The target is a SpoVT-AbrB domain-containing protein from Bacillaceae.

Target sequence: MPFEPLQLARQSGKSLTIDKQHRIRLSATMRQELALTTFTPVVISVDVENKRVGVVKQELAKIPNASVVRPDKRGYLGVAAGKLVVSKLALADADLPLKFEYVGKIDEGSVFWHSFQLVRDVR

Starting nanobody, numbered sequentially rather than by an antibody scheme: QVQLQESGGGLVQAGGSLRLSCAASERTSSIDVVGWFRQAPGREREFLAQIDLSGDSTYYAESVKDRTTISRDNAKNTVYLEMNNLNADDTGIYFCAASVQTDGGGDSSKQYWGQGTQVTVSS

Structure prediction before any mutation:
Amino acid sequence: MPFEPLQLARQSGKSLTIDKQHRIRLSATMRQELALTTFTPVVISVDVENKRVGVVKQELAKIPNASVVRPDKRGYLGVAAGKLVVSKLALADADLPLKFEYVGKIDEGSVFWHSFQLVRDVR
Amino acid sequence: QVQLQESGGGLVQAGGSLRLSCAASERTSSIDVVGWFRQAPGREREFLAQIDLSGDSTYYAESVKDRTTISRDNAKNTVYLEMNNLNADDTGIYFCAASVQTDGGGDSSKQYWGQGTQVTVSS
């Protein structure tokens, strides 16, 4: 099997983070990718088994009773959502900050979630 | 509480231009972002453009970015939308909206909407 030269992505930086204050945030590159503005409501979901966070615009997924959040101009989606993600993943404050890297759209429940995989960093 | 008033609508010939104004109340110092939207009959409200009032950064919907400009005049607490090369598909009610956000995003942000101004494009 031949070796293939790596082609590095140009500063993709497509990520979702939860900081020590439990603020969940989309990176600038990811907000541009999703065409998000401060007026764009999104739904956040958690895949506990695979340790993923999903994000979708509300307009693309009419999910009954789902709470919606909006990013601020720096990409923060709030503290409540961040706390809930940490709790559902069975993580503690000592594990913060958390970083999730974008892995693409994943079809689940007739919704194409923009999915972010938890990075297991040895920091 | 923020109150917004749109003006500048009316009848416009195809190929022509519009210039809409959004005047904000005396509480403009708390507003982070002003956006323009439109709604055609039977369709969902469509984002057009937004301006960040702290640094005049602008963001445009892909469908209109070639022919649309958002700007502001702080002395008059007014945000403007200009759109050129109008066609029948541009007919609708145009709304301005203001976002007043607490740092951190999520469900803590508040949005205020104007009553809308009608734009009708004749051929």

All structures and binding changes described here are a model's predictions, not measurements.

Round 1. The binder's S54, in CDR2, hydrogen-bonds to target K73, and its Q111, in CDR3, rests against target F39 and R70. What do S54D and Q111T do together?

Result: Predicted binding is reduced, and the starting nanobody remains the parent sequence. The variant cannot be placed reliably on the target, so its contacts cannot show which mutation is responsible.

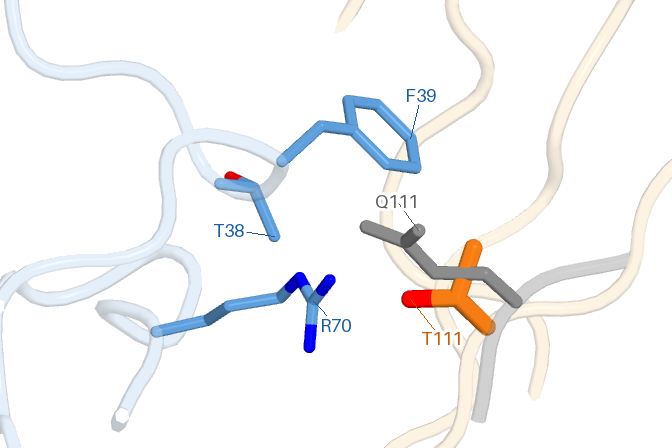
Q111T beside target T38, F39 and R70, with the old side chain gray, the new one orange and target residues blue. Here and below, any dashes link polar atoms that lie close in one sampled model; the text goes by what most predictions agree on, which may be fewer bonds.

Round 2. Binder G106 makes backbone hydrogen bonds with target R70 and L77, while binder G55 and S108 have no lasting contact. How does the combination G55T, G106Y and S108G fare?

Result: Predicted binding is improved, and this becomes the parent sequence. The pose shifts. Y106 hydrogen-bonds to target R23, lies against R23, R74 and Y76, and pairs with the G78 backbone, which binder G104 releases. G108 skims target R70 to D72 and Y76 to G78, and T55 stays unengaged. Binder S99, G105 and D107 gain hydrogen bonds to target T38, R74 and V79, respectively. A better-seated CDR3 probably explains the gain, but no single mutation can be credited.

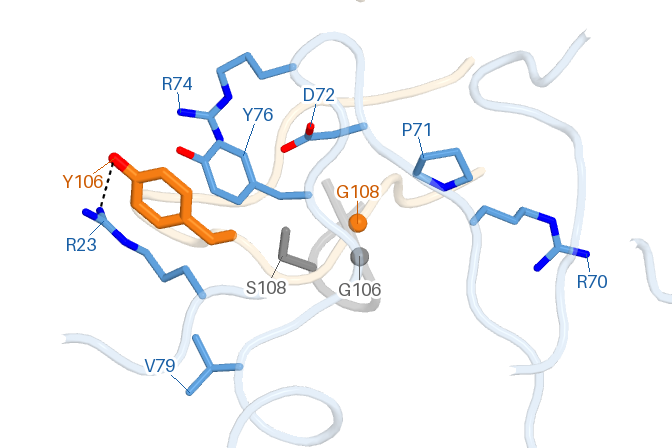
G106Y and S108G, with the old binder laid onto the new pose, near target R23, R70, D72, R74 and Y76.

Round 3. Binder V34, in CDR1, grazes target F39, and binder G108 only brushes the target around P71 and Y76. What follows from V34I and G108A?

Result: The pair improves predicted binding and is carried forward. I34 still hardly reaches F39, but A108 nestles against target P71, D72, Y76 and L77 and forms a backbone hydrogen bond with R70. Its methyl group plausibly fills a small hollow. Binder V33 and S99 settle against target T38, and binder G104 pairs with the target V79 backbone. Binder G105 and Y106 lose their links to target R74 and R23, respectively.

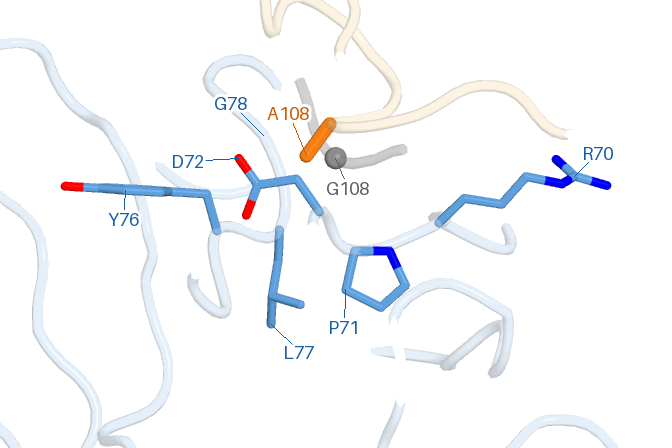
G108A among target R70, P71, D72, Y76, L77 and G78.

Round 4. In the parent sequence, G104 shares a backbone hydrogen bond with target V79, and Y106 now hydrogen-bonds to target S67. What is the effect of G104T with Y106L?

Result: Predicted binding is reduced, so neither is kept. T104 has no stable contact, and L106 leans on target V69 but has no hydroxyl to offer S67. Branched threonine may also resist a backbone shape that glycine adopts easily, and either loss could account for the drop.

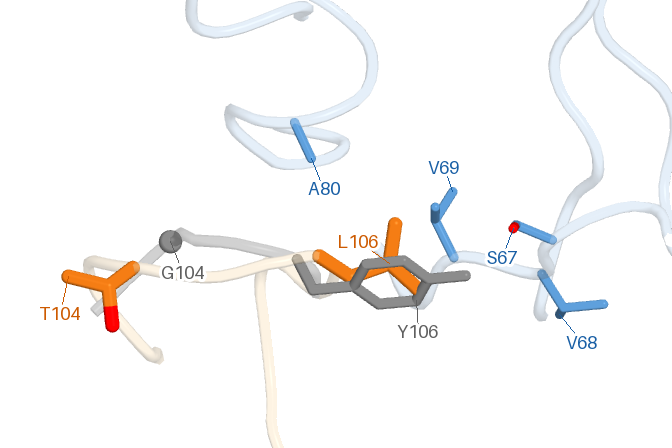
Y106L and G104T near target S67, V68, V69 and A80.

Round 5. Binder A108 sits against target P71, D72, Y76 and L77 and bonds to the R70 backbone. What happens with A108G alone?

Result: Removing the methyl group reduces predicted binding, and alanine stays. Glycine makes only glancing contact, without the backbone bond. Binder G105 and Y106 regain contacts with target R74, and Y106 with R23, but binder V33 and S99 loosen from target T38. Alanine probably both fills space and steadies the loop.

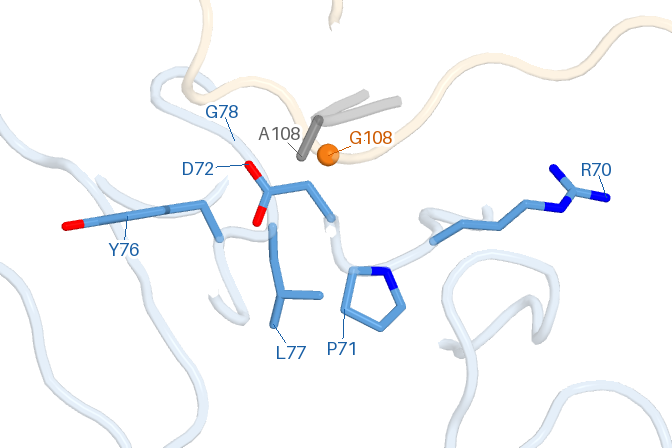
A108G among target R70, P71, D72, Y76, L77 and G78.

Round 6. Binder Q111 now touches target F39 and hydrogen-bonds to the T38 backbone. How does Q111T do by itself?

Result: Predicted binding is improved, and T111 joins the parent sequence. It keeps the F39 contact without the hydrogen bond. Binder F47 gains contact with target T37, while binder D107 stops pressing on target R70. A compact side chain may fit beside the aromatic ring with less loss of freedom than flexible glutamine. This casts suspicion on S54D in round 1, although the parent sequence then was different.

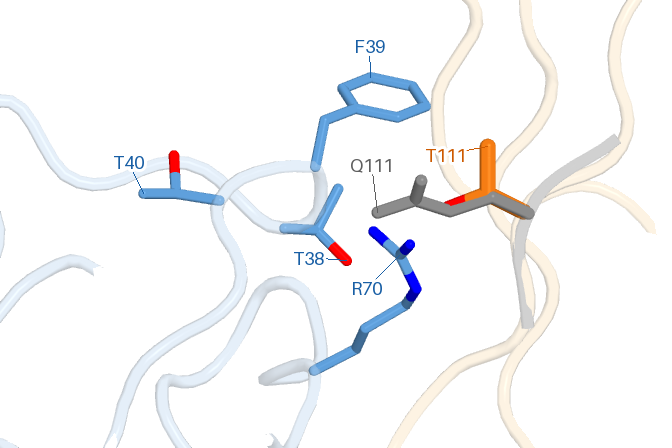
Q111T beside target T38, F39, T40 and R70.

Round 7. Binder G35 lies just within reach of target F39, and binder G104 pairs with the target V79 backbone. What comes of G35A plus G104K?

Result: Predicted binding is greatly reduced, and both are discarded. No dependable pose emerges. Either glycine may occupy a spot unsuited to a side chain, but the pairing cannot say which.

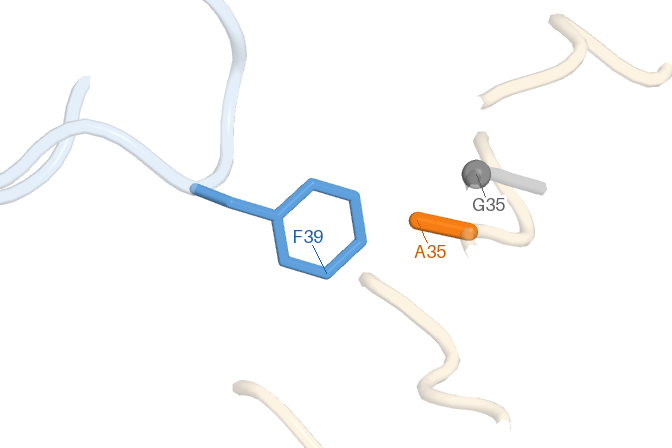
G35A next to target F39.

Round 8. Binder Q50, in CDR2, lies against target T37. Does Q50N make a difference?

Result: This single mutation sharply reduces predicted binding, so Q50 stays. The model finds no convincing placement. Asparagine keeps the amide but is one methylene shorter, which suggests that reach matters here, either to meet T37 or to support neighboring binder residues.

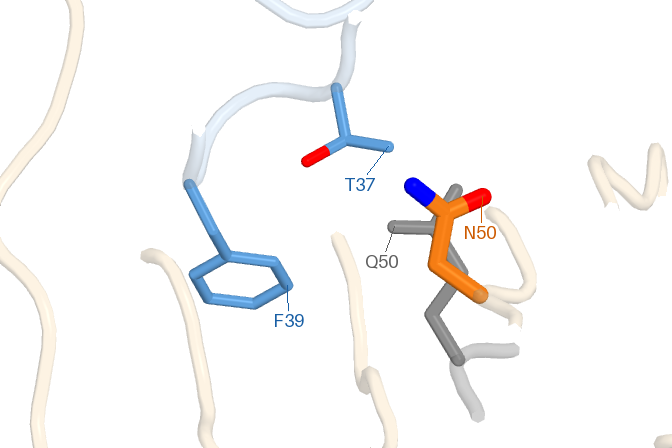
Q50N near target T37 and F39.

Round 9. Binder S54 hydrogen-bonds to target K73, and binder T111 contacts target F39. What if both become aspartate, through S54D and T111D?

Result: Predicted binding is strongly reduced, the pose is uncertain, and the parent sequence stands. A carboxylate against F39 would probably be costly to strip of water. Aspartate near K73 looks attractive on charge alone, yet both variants containing S54D have lost ground, though neither isolates it.

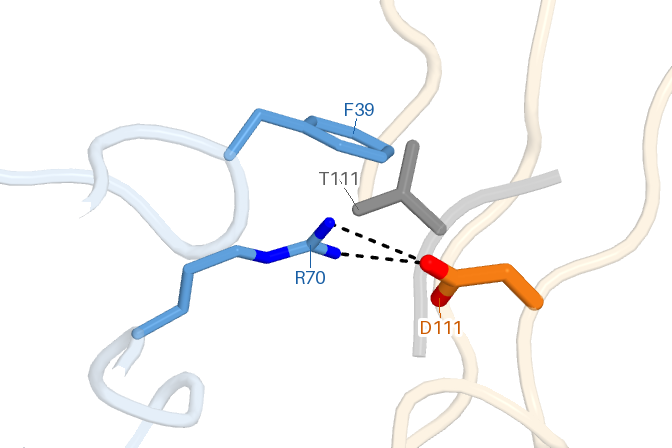
T111D beside target F39 and R70.

Round 10. Binder G104 bonds to the target V79 backbone, while binder Y106 hydrogen-bonds to target S67 and rests on V69. How do G104D and Y106G fare?

Result: Together they reduce predicted binding by a wide margin and are dropped. D104 makes no persistent contact, and G106 only grazes target V69 and L77. Hydrogen bonds from binder Q101 to target D72 and from binder G105 to target V79 also disappear, suggesting that this stretch of CDR3 loosens.

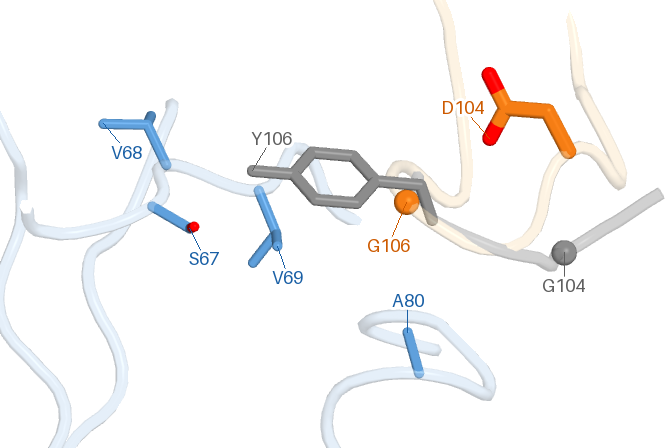
Y106G and G104D near target S67, V68, V69 and A80.

Round 11. Binder Y59 touches target T37, and binder G104 pairs with target V79. Binder S109 hydrogen-bonds to target T38 and the R70 and P71 backbones, and also contacts D72. What do Y59N, G104Y and S109R do?

Result: Predicted binding is greatly reduced, and none is retained. With no trustworthy pose, the cause is uncertain. Arginine may be too large for the serine's tight polar site, but the other two mutations could also contribute.

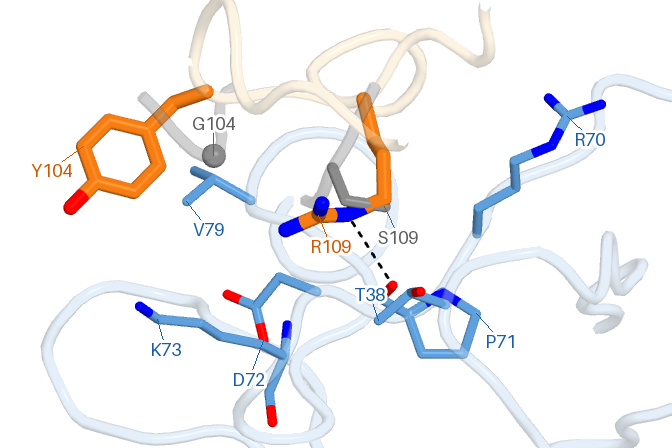
S109R and G104Y with target T38, R70, P71, D72, K73 and V79.

Round 12. Binder Q101 hydrogen-bonds to target D72, binder D107 touches target V69 and bonds to the R70 backbone, and binder A108 sits by target P71 and Y76. What is the outcome of Q101S, D107G and A108G?

Result: Predicted binding is essentially unchanged, and the parent sequence is kept. All three new residues touch the target only faintly, and contacts elsewhere shift as in round 5. Since A108G alone was harmful there, Q101S, D107G or the T111 acquired since may offset it. The contacts do not explain how.

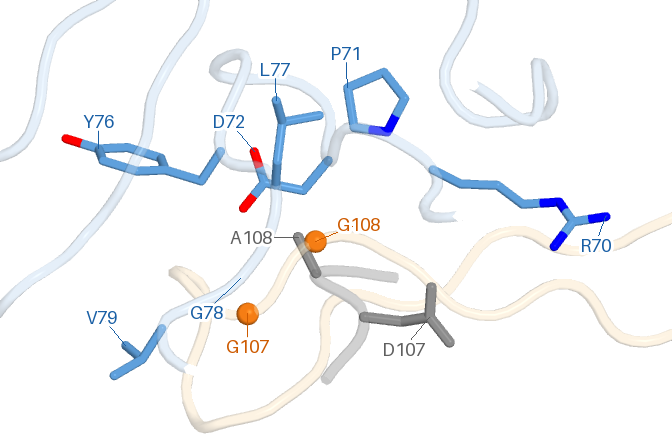
A108G and D107G among target R70 to D72 and Y76 to V79.

Round 13. Binder I34 scarcely meets target F39. What does the reversion I34V do?

Result: With valine, predicted binding is reduced, so isoleucine stays. V34 has the same marginal contact, and the interface offers no explanation. The larger residue may fill the nanobody's own core better and so support its binding loops.

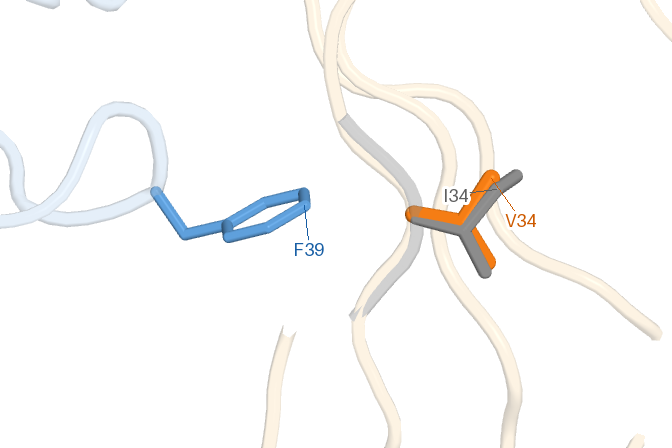
I34V near target F39.

Round 14. Binder A108 fits against target P71, D72, Y76 and L77, and binder S109 hydrogen-bonds to target T38, R70 and P71. What happens when A108S and S109A swap them?

Result: The swap reduces predicted binding and is not adopted. S108 keeps its backbone bond to target R70 and adds bonds to the Y76 and G78 backbones, but loses close contact with P71 and L77. A109 retains only its contact with target D72. The new hydrogen bonds apparently do not repay what the two positions give up.

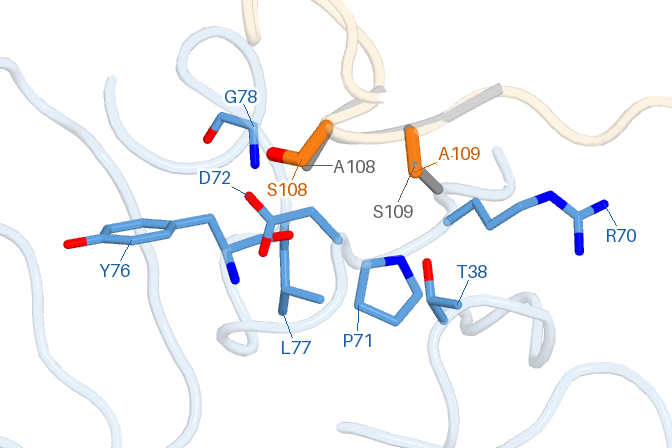
A108S and S109A with target T38, R70 to D72 and Y76 to G78.

Round 15. Binder G35 lightly brushes target F39, and binder Y106 engages target S67 and V69. How does G35A do alongside Y106K?

Result: Predicted binding is much reduced, leaving the parent sequence in place. The binder adopts a different pose, with A35 against F39 and K106 lacking a steady partner. The added methyl may crowd F39, or lysine may be a poor substitute for an aromatic ring on a surface with several basic residues.

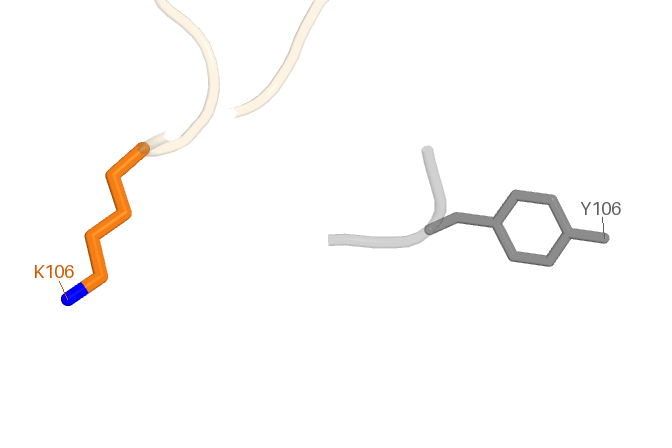
Y106K, with the old binder laid onto the new pose and no target residue close enough to be drawn.

Round 16. Binder G104 and G105 both make backbone hydrogen bonds with target V79, and G105 also with target A80. What is the effect of G104S and G105S?

Result: Predicted binding is severely reduced, and the glycines stay. The variant has no well-defined placement. Even small side chains may prevent the bend that presents this loop's backbone to the target.

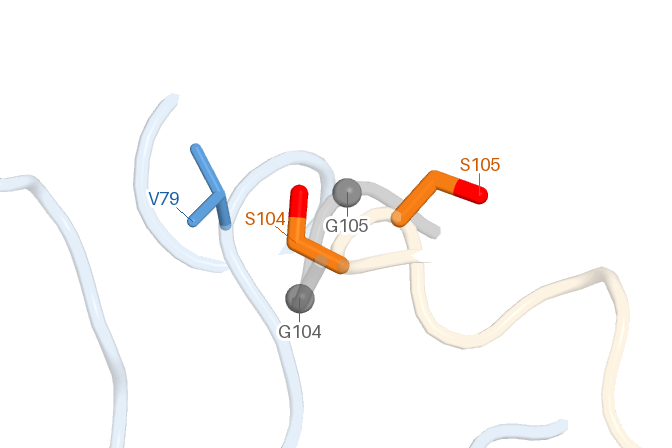
G105S and G104S near target V79.

The best design is the parent sequence established in round 6. It carries V34I, G55T, G106Y, S108A and Q111T, and its predicted binding is greatly improved over the start, with a confidently modelled interface.

Final sequence: QVQLQESGGGLVQAGGSLRLSCAASERTSSIDVIGWFRQAPGREREFLAQIDLSTDSTYYAESVKDRTTISRDNAKNTVYLEMNNLNADDTGIYFCAASVQTDGGYDASKTYWGQGTQVTVSS

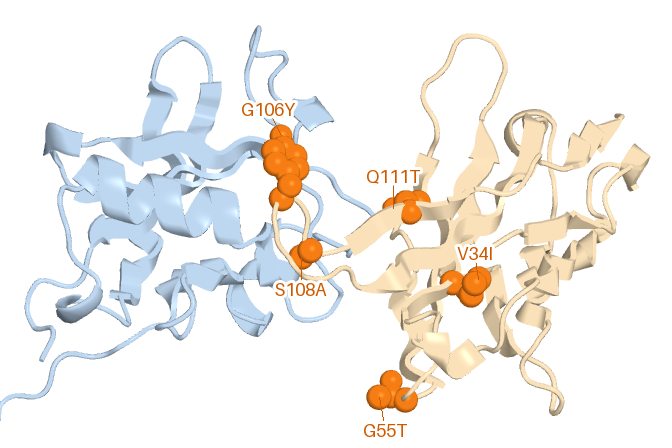
The whole final complex, with the target pale blue, the binder pale orange and side chains that differ from the start as orange spheres.

The predictions favor a CDR3 that lays its backbone against target R70, V79 and A80. That means glycines at binder 104 and 105, alanine at 108 beside target P71 and Y76, and a small hydrogen-bonding serine at 109. Tyrosine appears to suit binder 106, meeting target S67 and V69. Of these preferences, only alanine over glycine at 108 is tested alone.

Around target F39, the favored surface is uncharged, formed by binder V33, F37, A97, S99 and a compact T111, with isoleucine preferred to valine at 34. Target T37 is met by binder F47, Y59 and a full-length Q50. Target K73 pairs with binder D52 and S54, and target K62 with binder E44. Binder 101 and 107 seem more tolerant, and T55 has no demonstrated role.

The predictions argue against shortening binder Q50, I34 or A108. From combined mutations only, they also disfavor side chains at 35, 104 or 105, aspartate at 54 or 111, and replacing Y106 or S109.